The target was a luciferase domain-containing protein from Nonomuraea.

Target sequence, possibly a single domain of the protein: MVIDTRRGPTFTVRGTEILKLAGGDEVQVRLTTPAIDRLAPYLRECGQVQACPDPAWVAVRMDAEPDLDLLFALTSVAIKEHVA

Starting nanobody, numbered sequentially along the chain: DVQLVESGGGLVQAGGSLRLSCAASGFTFSDSTMYWGRQAPGKGREWVSGIIGDGSFTAYASSVKGRFTISRDNAKNTLYLQMNNLKPEDTALYYCVKLDGDIESLLLGGRPDYYWGQGTQVTVSS

All structures and binding changes described here were computed predictions, and none was measured.

## Trial 1: Thr33 and Asp54

The binder received two mutations, Thr33 to Val in CDR1 and Asp54 to Ile in CDR2. Thr33 had rested on target Phe72, while Asp54 had only grazed target Ile79. The predicted outcome was a gain in binding, and this variant became the parent sequence.

Val33 stayed on Phe72, and Ile54 settled against Ile79. Both mutations put nonpolar side chains beside nonpolar target residues, a plausible benefit, although this trial could not divide the credit.

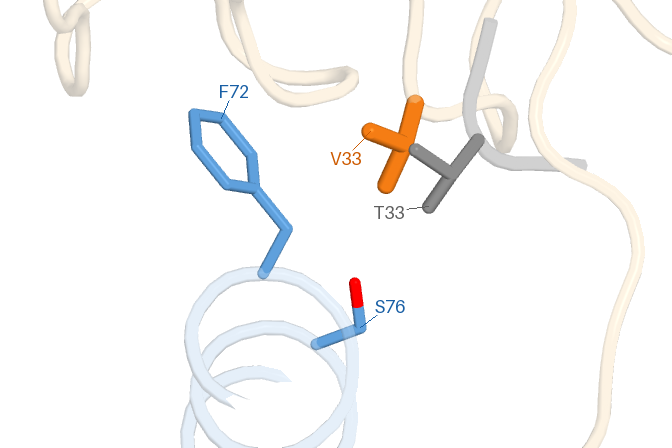
Thr33 to Val beside target Phe72 and Ser76, with the old side chain gray, the new one orange and target residues blue. The close-ups each come from a single predicted structure, whose polar contacts are dashed; only those that persist from model to model count as bonds in the text.

## Trial 2: Val33 and Gly109

Val33 to Thr restored the original neighbor of target Phe72, and Gly109 to Leu enlarged a CDR3 residue with no lasting target contact. The computed verdict for binding was severe impairment.

The variant could not be placed reliably on the target. Since the starting design had accommodated Thr33, suspicion fell on the loss of Gly109, which may have permitted a backbone turn unsuited to leucine.

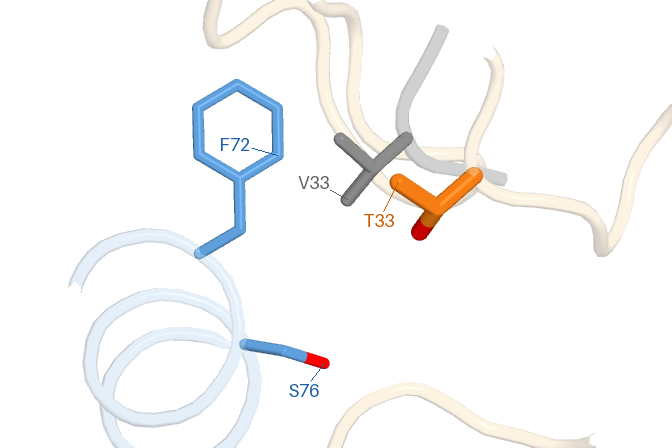
Val33 to Thr, with target Phe72 and Ser76.

## Trial 3: Pro112

Pro112 to Lys replaced a CDR3 residue that lay against target Asp69. The prediction was that this mutation weakened binding.

Lys112 formed a salt bridge with target Asp67, but the binder shifted, separating its Trp47 from target Met1 and Leu68 and its Ile52 from target Ile79. The new charge pair apparently could not repay the lost packing or the lost stiffness of proline.

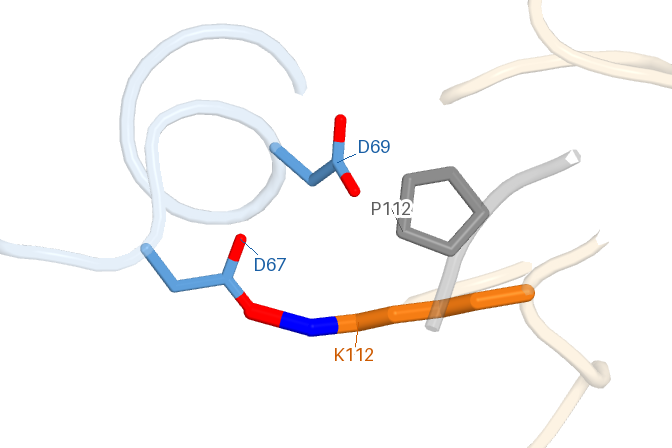
Pro112 to Lys, with target Asp67 and Asp69.

## Trial 4: Phe57 and Leu107

Phe57 to Ser in CDR2 was combined with Leu107 to Ile in CDR3. Phe57 had touched target Ile3, Phe11, Leu19, Leu71, Phe72 and Thr75, and Leu107 had sat among target Tyr42, Leu43, Cys46 and Leu70. When it came to this pair, predicted binding got much worse.

No dependable binding arrangement emerged. Serine probably left one hydrophobic patch uncovered while isoleucine changed the fit at another, and either could have been responsible.

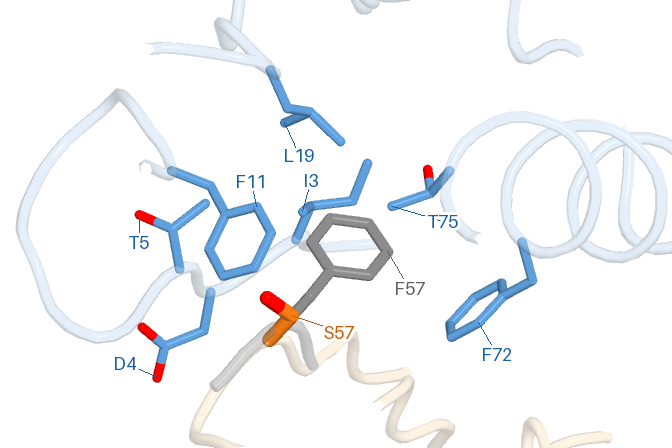
Phe57 to Ser, laid onto the parent's pose, with target residues including Phe11, Leu19 and Phe72.

## Trial 5: Gly50 and Thr58

Gly50 to Phe and Thr58 to Asn both altered CDR2. Gly50 had lain just within reach of target Phe72, and Thr58 had shared a backbone hydrogen bond with target Asp4. In the prediction, the variant came out far behind the parent sequence.

Its position on the target was uncertain. A phenyl ring may have found no room so close to Phe72, though a cost from Asn58 could not be excluded.

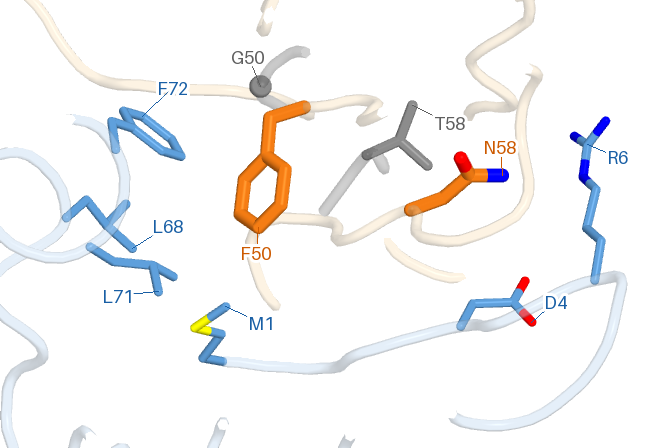
Gly50 to Phe and Thr58 to Asn, with target residues including Asp4, Leu68 and Phe72.

## Trial 6: Thr58 and Arg111

Thr58 to His changed the backbone partner of target Asp4, and Arg111 to Val changed a CDR3 residue without a steady contact. The model suggested that the pair hindered recognition of the target.

His58 still hydrogen-bonded to Asp4, but the binder moved, and its Trp47, Ile52 and Ala59 lost target Met1, Ile79 and Ile3, respectively. New packing by binder Tyr35 and Ile103 seemingly did not compensate.

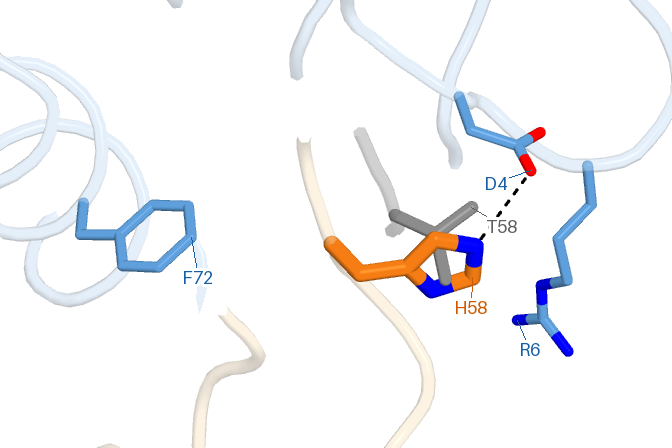
Thr58 to His, with target Asp4, Arg6 and Phe72.

## Trial 7: Leu99 and Arg111

CDR3 received Leu99 to Trp and Arg111 to Gly. Leu99 had leaned on target Asp69, whereas Arg111 had no regular partner. The predicted outcome was a loss of binding.

Trp99 reached target Ala73 as well as Asp69, but binder Pro112 lost Asp69 and binder Ile103 lost target Val77. The bulky indole may have displaced its neighbors, or glycine may have loosened the loop.

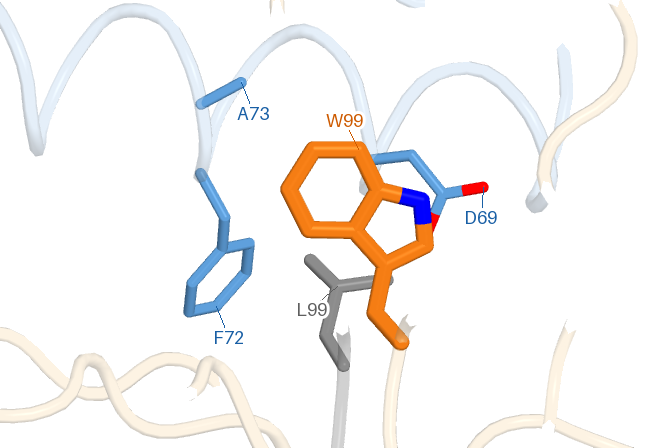
Leu99 to Trp, with target Asp69, Phe72 and Ala73.

## Trial 8: Thr58 and Arg111

Thr58 to Ile, at the backbone link to target Asp4, was paired with Arg111 to Gly, which removed no steady contact. The modelled verdict for binding was heavy impairment.

There was no trustworthy complex to inspect. Gly111 had accompanied a smaller loss in trial 7, hinting that isoleucine, which lacks threonine's hydroxyl, suited position 58 poorly.

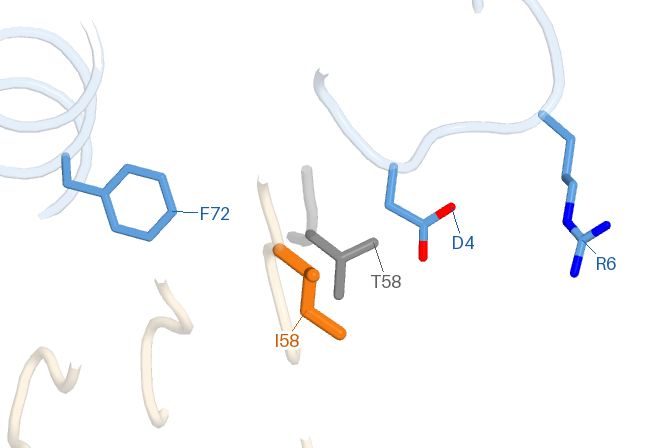
Thr58 to Ile, with target Asp4, Arg6 and Phe72.

## Trial 9: Ala59

Ala59 to Ser added a hydroxyl to a small CDR2 side chain nestled against target Ile3 and Phe72. The prediction was that it greatly weakened binding.

Ser59 kept Phe72 but lost Ile3, and the binder shifted, also giving up contacts with target Met1, Phe11 and Ile79. A likely reason was the cost of burying a polar group in a tight, nonpolar site.

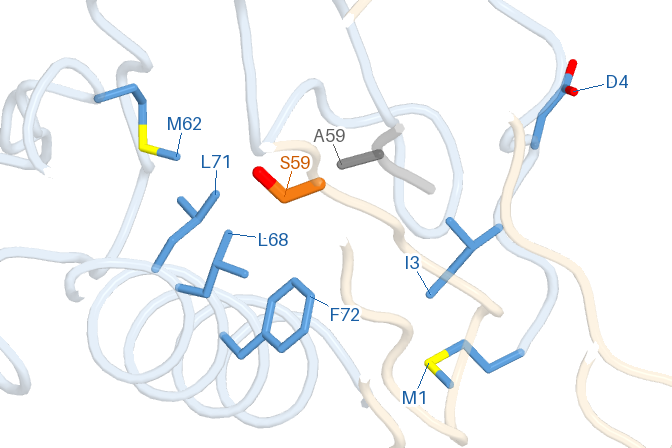
Ala59 to Ser, with target residues including Ile3, Leu68 and Phe72.

## Trial 10: Glu104

Glu104 to Asp shortened a CDR3 side chain that lay along target Leu39 and Tyr42. With this mutation, computed binding got much worse.

Asp104 took different partners, hydrogen-bonding to target Ser76 and forming a salt bridge with target Lys80, while binder Ile52 and Ile54 both left target Ile79. The charge was unchanged, so glutamate's extra methylene probably supplied the reach and packing needed at the original site.

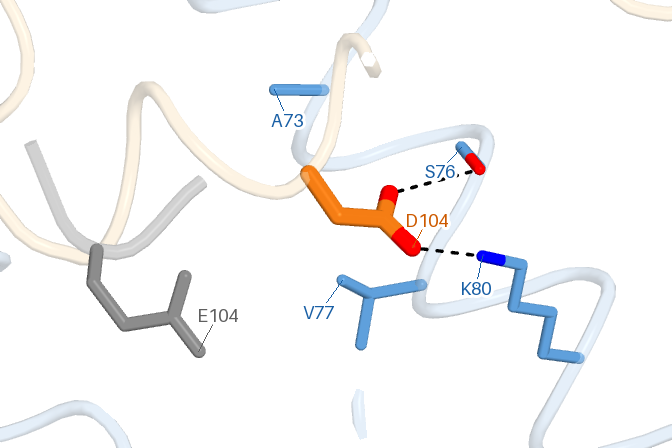
Glu104 to Asp, with the old binder laid onto the new pose, near target Ala73, Ser76, Val77 and Lys80.

## Trial 11: Gly101

Gly101 to Leu added a side chain at a CDR3 position that had made no consistent target contact. In predicted binding it came out ahead of the parent sequence, and it was carried forward.

Leu101 packed against Asp69, Phe72 and Ala73 on one face of a target helix. Other contacts came and went, with binder Ile52 gaining target Thr75 and binder Ile54 easing off target Ile79. Leucine most likely filled unused space over the helix.

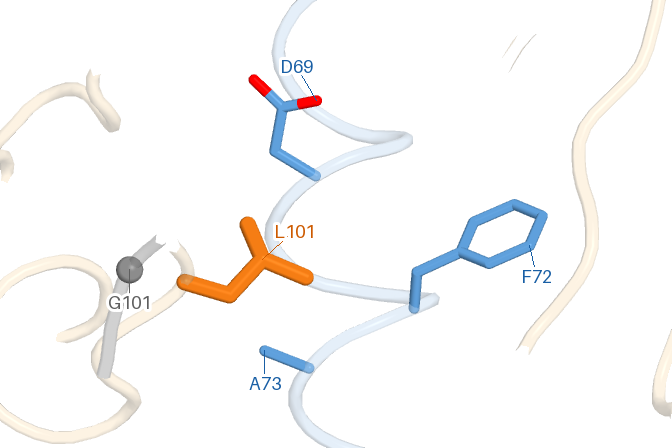
Gly101 to Leu, with target Asp69, Phe72 and Ala73.

## Trial 12: Phe57

Phe57 to Pro removed an aromatic ring that, in the new parent sequence, touched target Thr5, Phe11, Leu19, Phe72 and Thr75. The model suggested essentially no effect on recognition, and the mutation was not kept.

Pro57 retained only Phe11, but binder Tyr35 gained target Leu68 and binder Ile54 regained target Ile79. Such adjustments may have offset the loss, so a residue with many contacts was not necessarily indispensable.

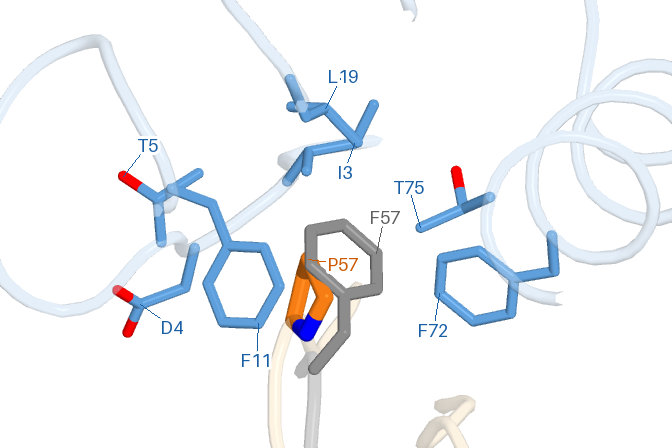
Phe57 to Pro, with target residues including Phe11, Leu19 and Phe72.

## Trial 13: Ile54

Ile54 to Asp undid one mutation from trial 1, at a position that now only brushed target Ile79. The computed outcome was a loss of binding.

Asp54 brushed Ile79 too, and binder Ile52 lost target Thr75. This reversal isolated a preference for isoleucine that the contacts only partly explained. A carboxylate may have been costly to shield from water beside Ile79.

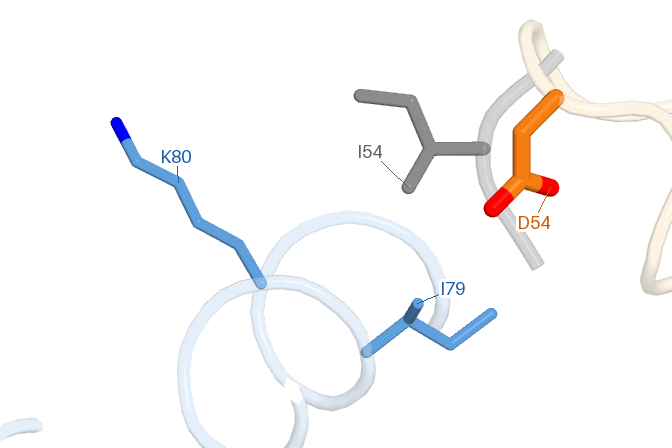
Ile54 to Asp, with target Ile79 and Lys80.

## Trial 14: Ile52 and Ile103

Ile52 to Leu in CDR2 came with Ile103 to Val in CDR3. Ile52 had contacted target Phe72, Thr75 and Ile79, and Ile103 had contacted target Leu39, Ala73, Leu74 and Val77. The predicted verdict for binding was improvement, and both mutations entered the parent sequence.

Leu52 exchanged Ile79 for target Ser76, Val103 gave up only Leu39, and binder Ile54 now lay against target Ile79 and Lys80. The reshaped side chains perhaps seated the loops more comfortably along the helix, but neither was tested alone.

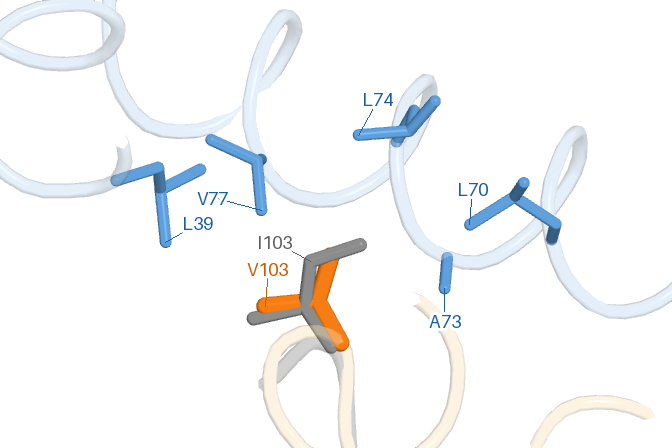
Ile103 to Val, with target Leu39, Leu70, Ala73, Leu74 and Val77.

## Trial 15: Glu104

Glu104 to Asp was tried in the updated parent sequence, where the glutamate still rested on target Leu39 and Tyr42. The prediction was that it sharply weakened binding.

This time no reliable placement was found. Two large losses in different backgrounds supported the inference that side-chain length mattered here.

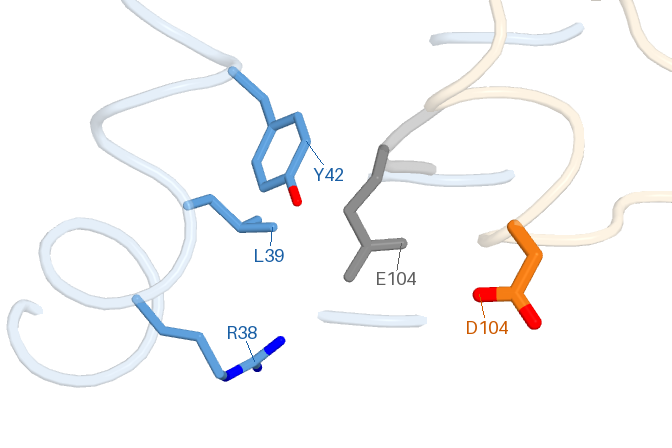
Glu104 to Asp, laid onto the parent's pose, with target Arg38, Leu39 and Tyr42.

## Trial 16: Leu52 and Phe57

Leu52 to Asn and Phe57 to Leu changed two neighbors of target Phe72 and Thr75. Leu52 had also touched target Ser76, and Phe57 had reached target Phe11 and Leu19. When it came to these mutations, modelled binding got far worse.

Asn52 held only Phe72, whereas Leu57 still covered target Leu19, Leu71, Phe72 and Thr75. Because position 57 had earlier tolerated proline, the polar amide at 52 seemed the likelier cause.

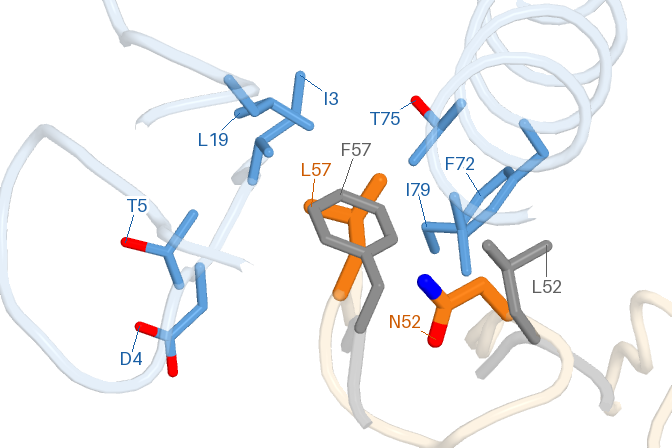
Phe57 to Leu and Leu52 to Asn, with target residues including Leu19, Phe72 and Thr75.

## Trial 17: Phe57 and Thr58

Phe57 to Gly and Thr58 to Gly removed adjacent side chains. Phe57 had covered target Phe11, Leu19, Phe72 and Thr75, while Thr58 by now only skimmed target Asp4, Thr5 and Arg6. The variant was predicted to fall behind the parent sequence.

Gly58 made a backbone hydrogen bond with Asp4, but Gly57 had no stable partner, and binder Trp47 lost target Ile3 and Phe72. Reduced packing and a more flexible backbone probably outweighed the added hydrogen bonding.

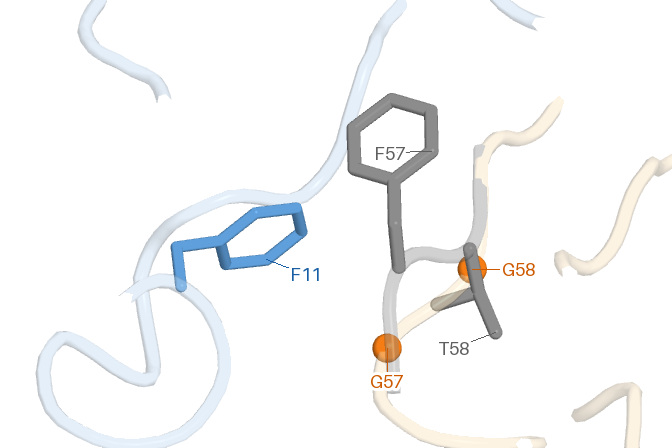
Phe57 to Gly and Thr58 to Gly near target Phe11, with the old binder laid onto the new pose.

## Trial 18: Ile51

Ile51 to Phe enlarged a CDR2 residue in marginal contact with target Phe72. The model suggested that this strongly hindered recognition.

Phe51 made no steady target contact, yet binder Tyr35 lost both its hydrogen bond to target Asp69 and its contact with Phe72. This position usually faces the nanobody core, so the ring may have distorted the binding surface from within.

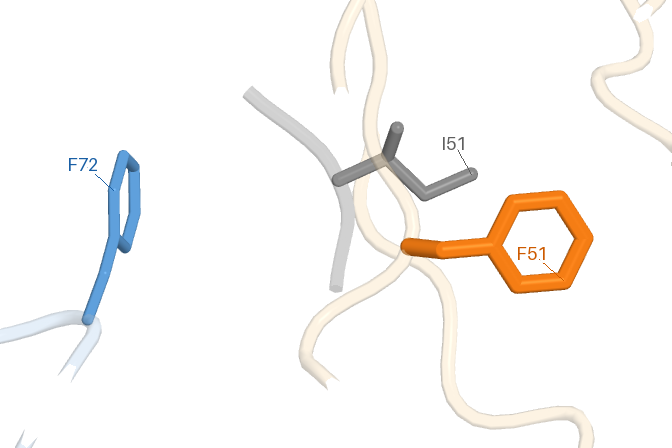
Ile51 to Phe, with target Phe72.

## Trial 19: Tyr114

Tyr114 to Phe removed the hydroxyl from a CDR3 residue that both lay against target Asp69 and hydrogen-bonded to it. The predicted outcome was a large loss of binding.

The complex was too uncertain for new contacts to be read. With the ring preserved, the missing hydrogen bond was the simplest explanation.

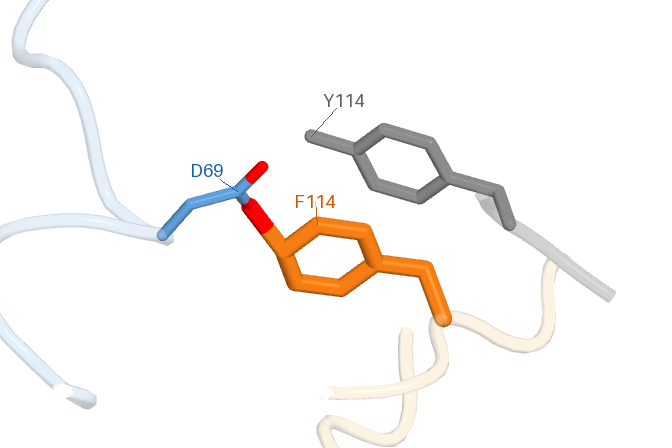
Tyr114 to Phe, with target Asp69.

## What the predictions favored

The best design came from trial 14 and was predicted to bind far better than the starting nanobody, with a confidently modelled interface. It carried Thr33 to Val, Ile52 to Leu, Asp54 to Ile, Gly101 to Leu and Ile103 to Val.

Final sequence: DVQLVESGGGLVQAGGSLRLSCAASGFTFSDSVMYWGRQAPGKGREWVSGILGIGSFTAYASSVKGRFTISRDNAKNTLYLQMNNLKPEDTALYYCVKLDLDVESLLLGGRPDYYWGQGTQVTVSS

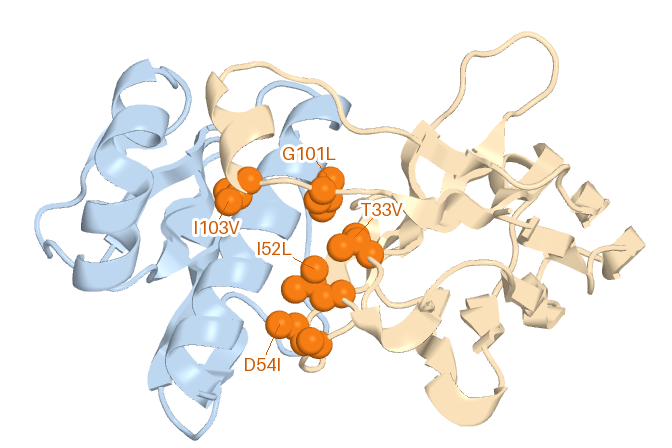
The final complex, with the target pale blue, the binder pale orange and side chains that differ from the start as orange spheres.

The predictions favored nonpolar cover along the target helix from Asp69 to Lys80. Binder Val33, Trp47, Leu52, Phe57, Ala59 and Leu101 surrounded target Phe72, with Val103 and Ile54 extending the cover along the helix. Single mutations supported isoleucine at 54, leucine at 101 and a small nonpolar side chain at 59, while position 57 accepted proline as well as phenylalanine.

Target Asp69 took hydrogen bonds from binder Tyr35 and Tyr114, and the hydroxyl at 114 appeared essential. Around target Tyr42, the favored design kept the full length of Glu104 alongside Leu107 and Leu108, though neither leucine was tested alone.

The predictions argued against polar replacements at binder positions 54 and 59, an aromatic ring at 51, a shorter acid at 104 and lysine in place of Pro112. Paired mutations cautioned, less firmly, against polarity at 52, bulk at 50, 99 or 109, and replacing Thr58. New salt bridges and hydrogen bonds were not favored when they came at the expense of the existing hydrophobic fit.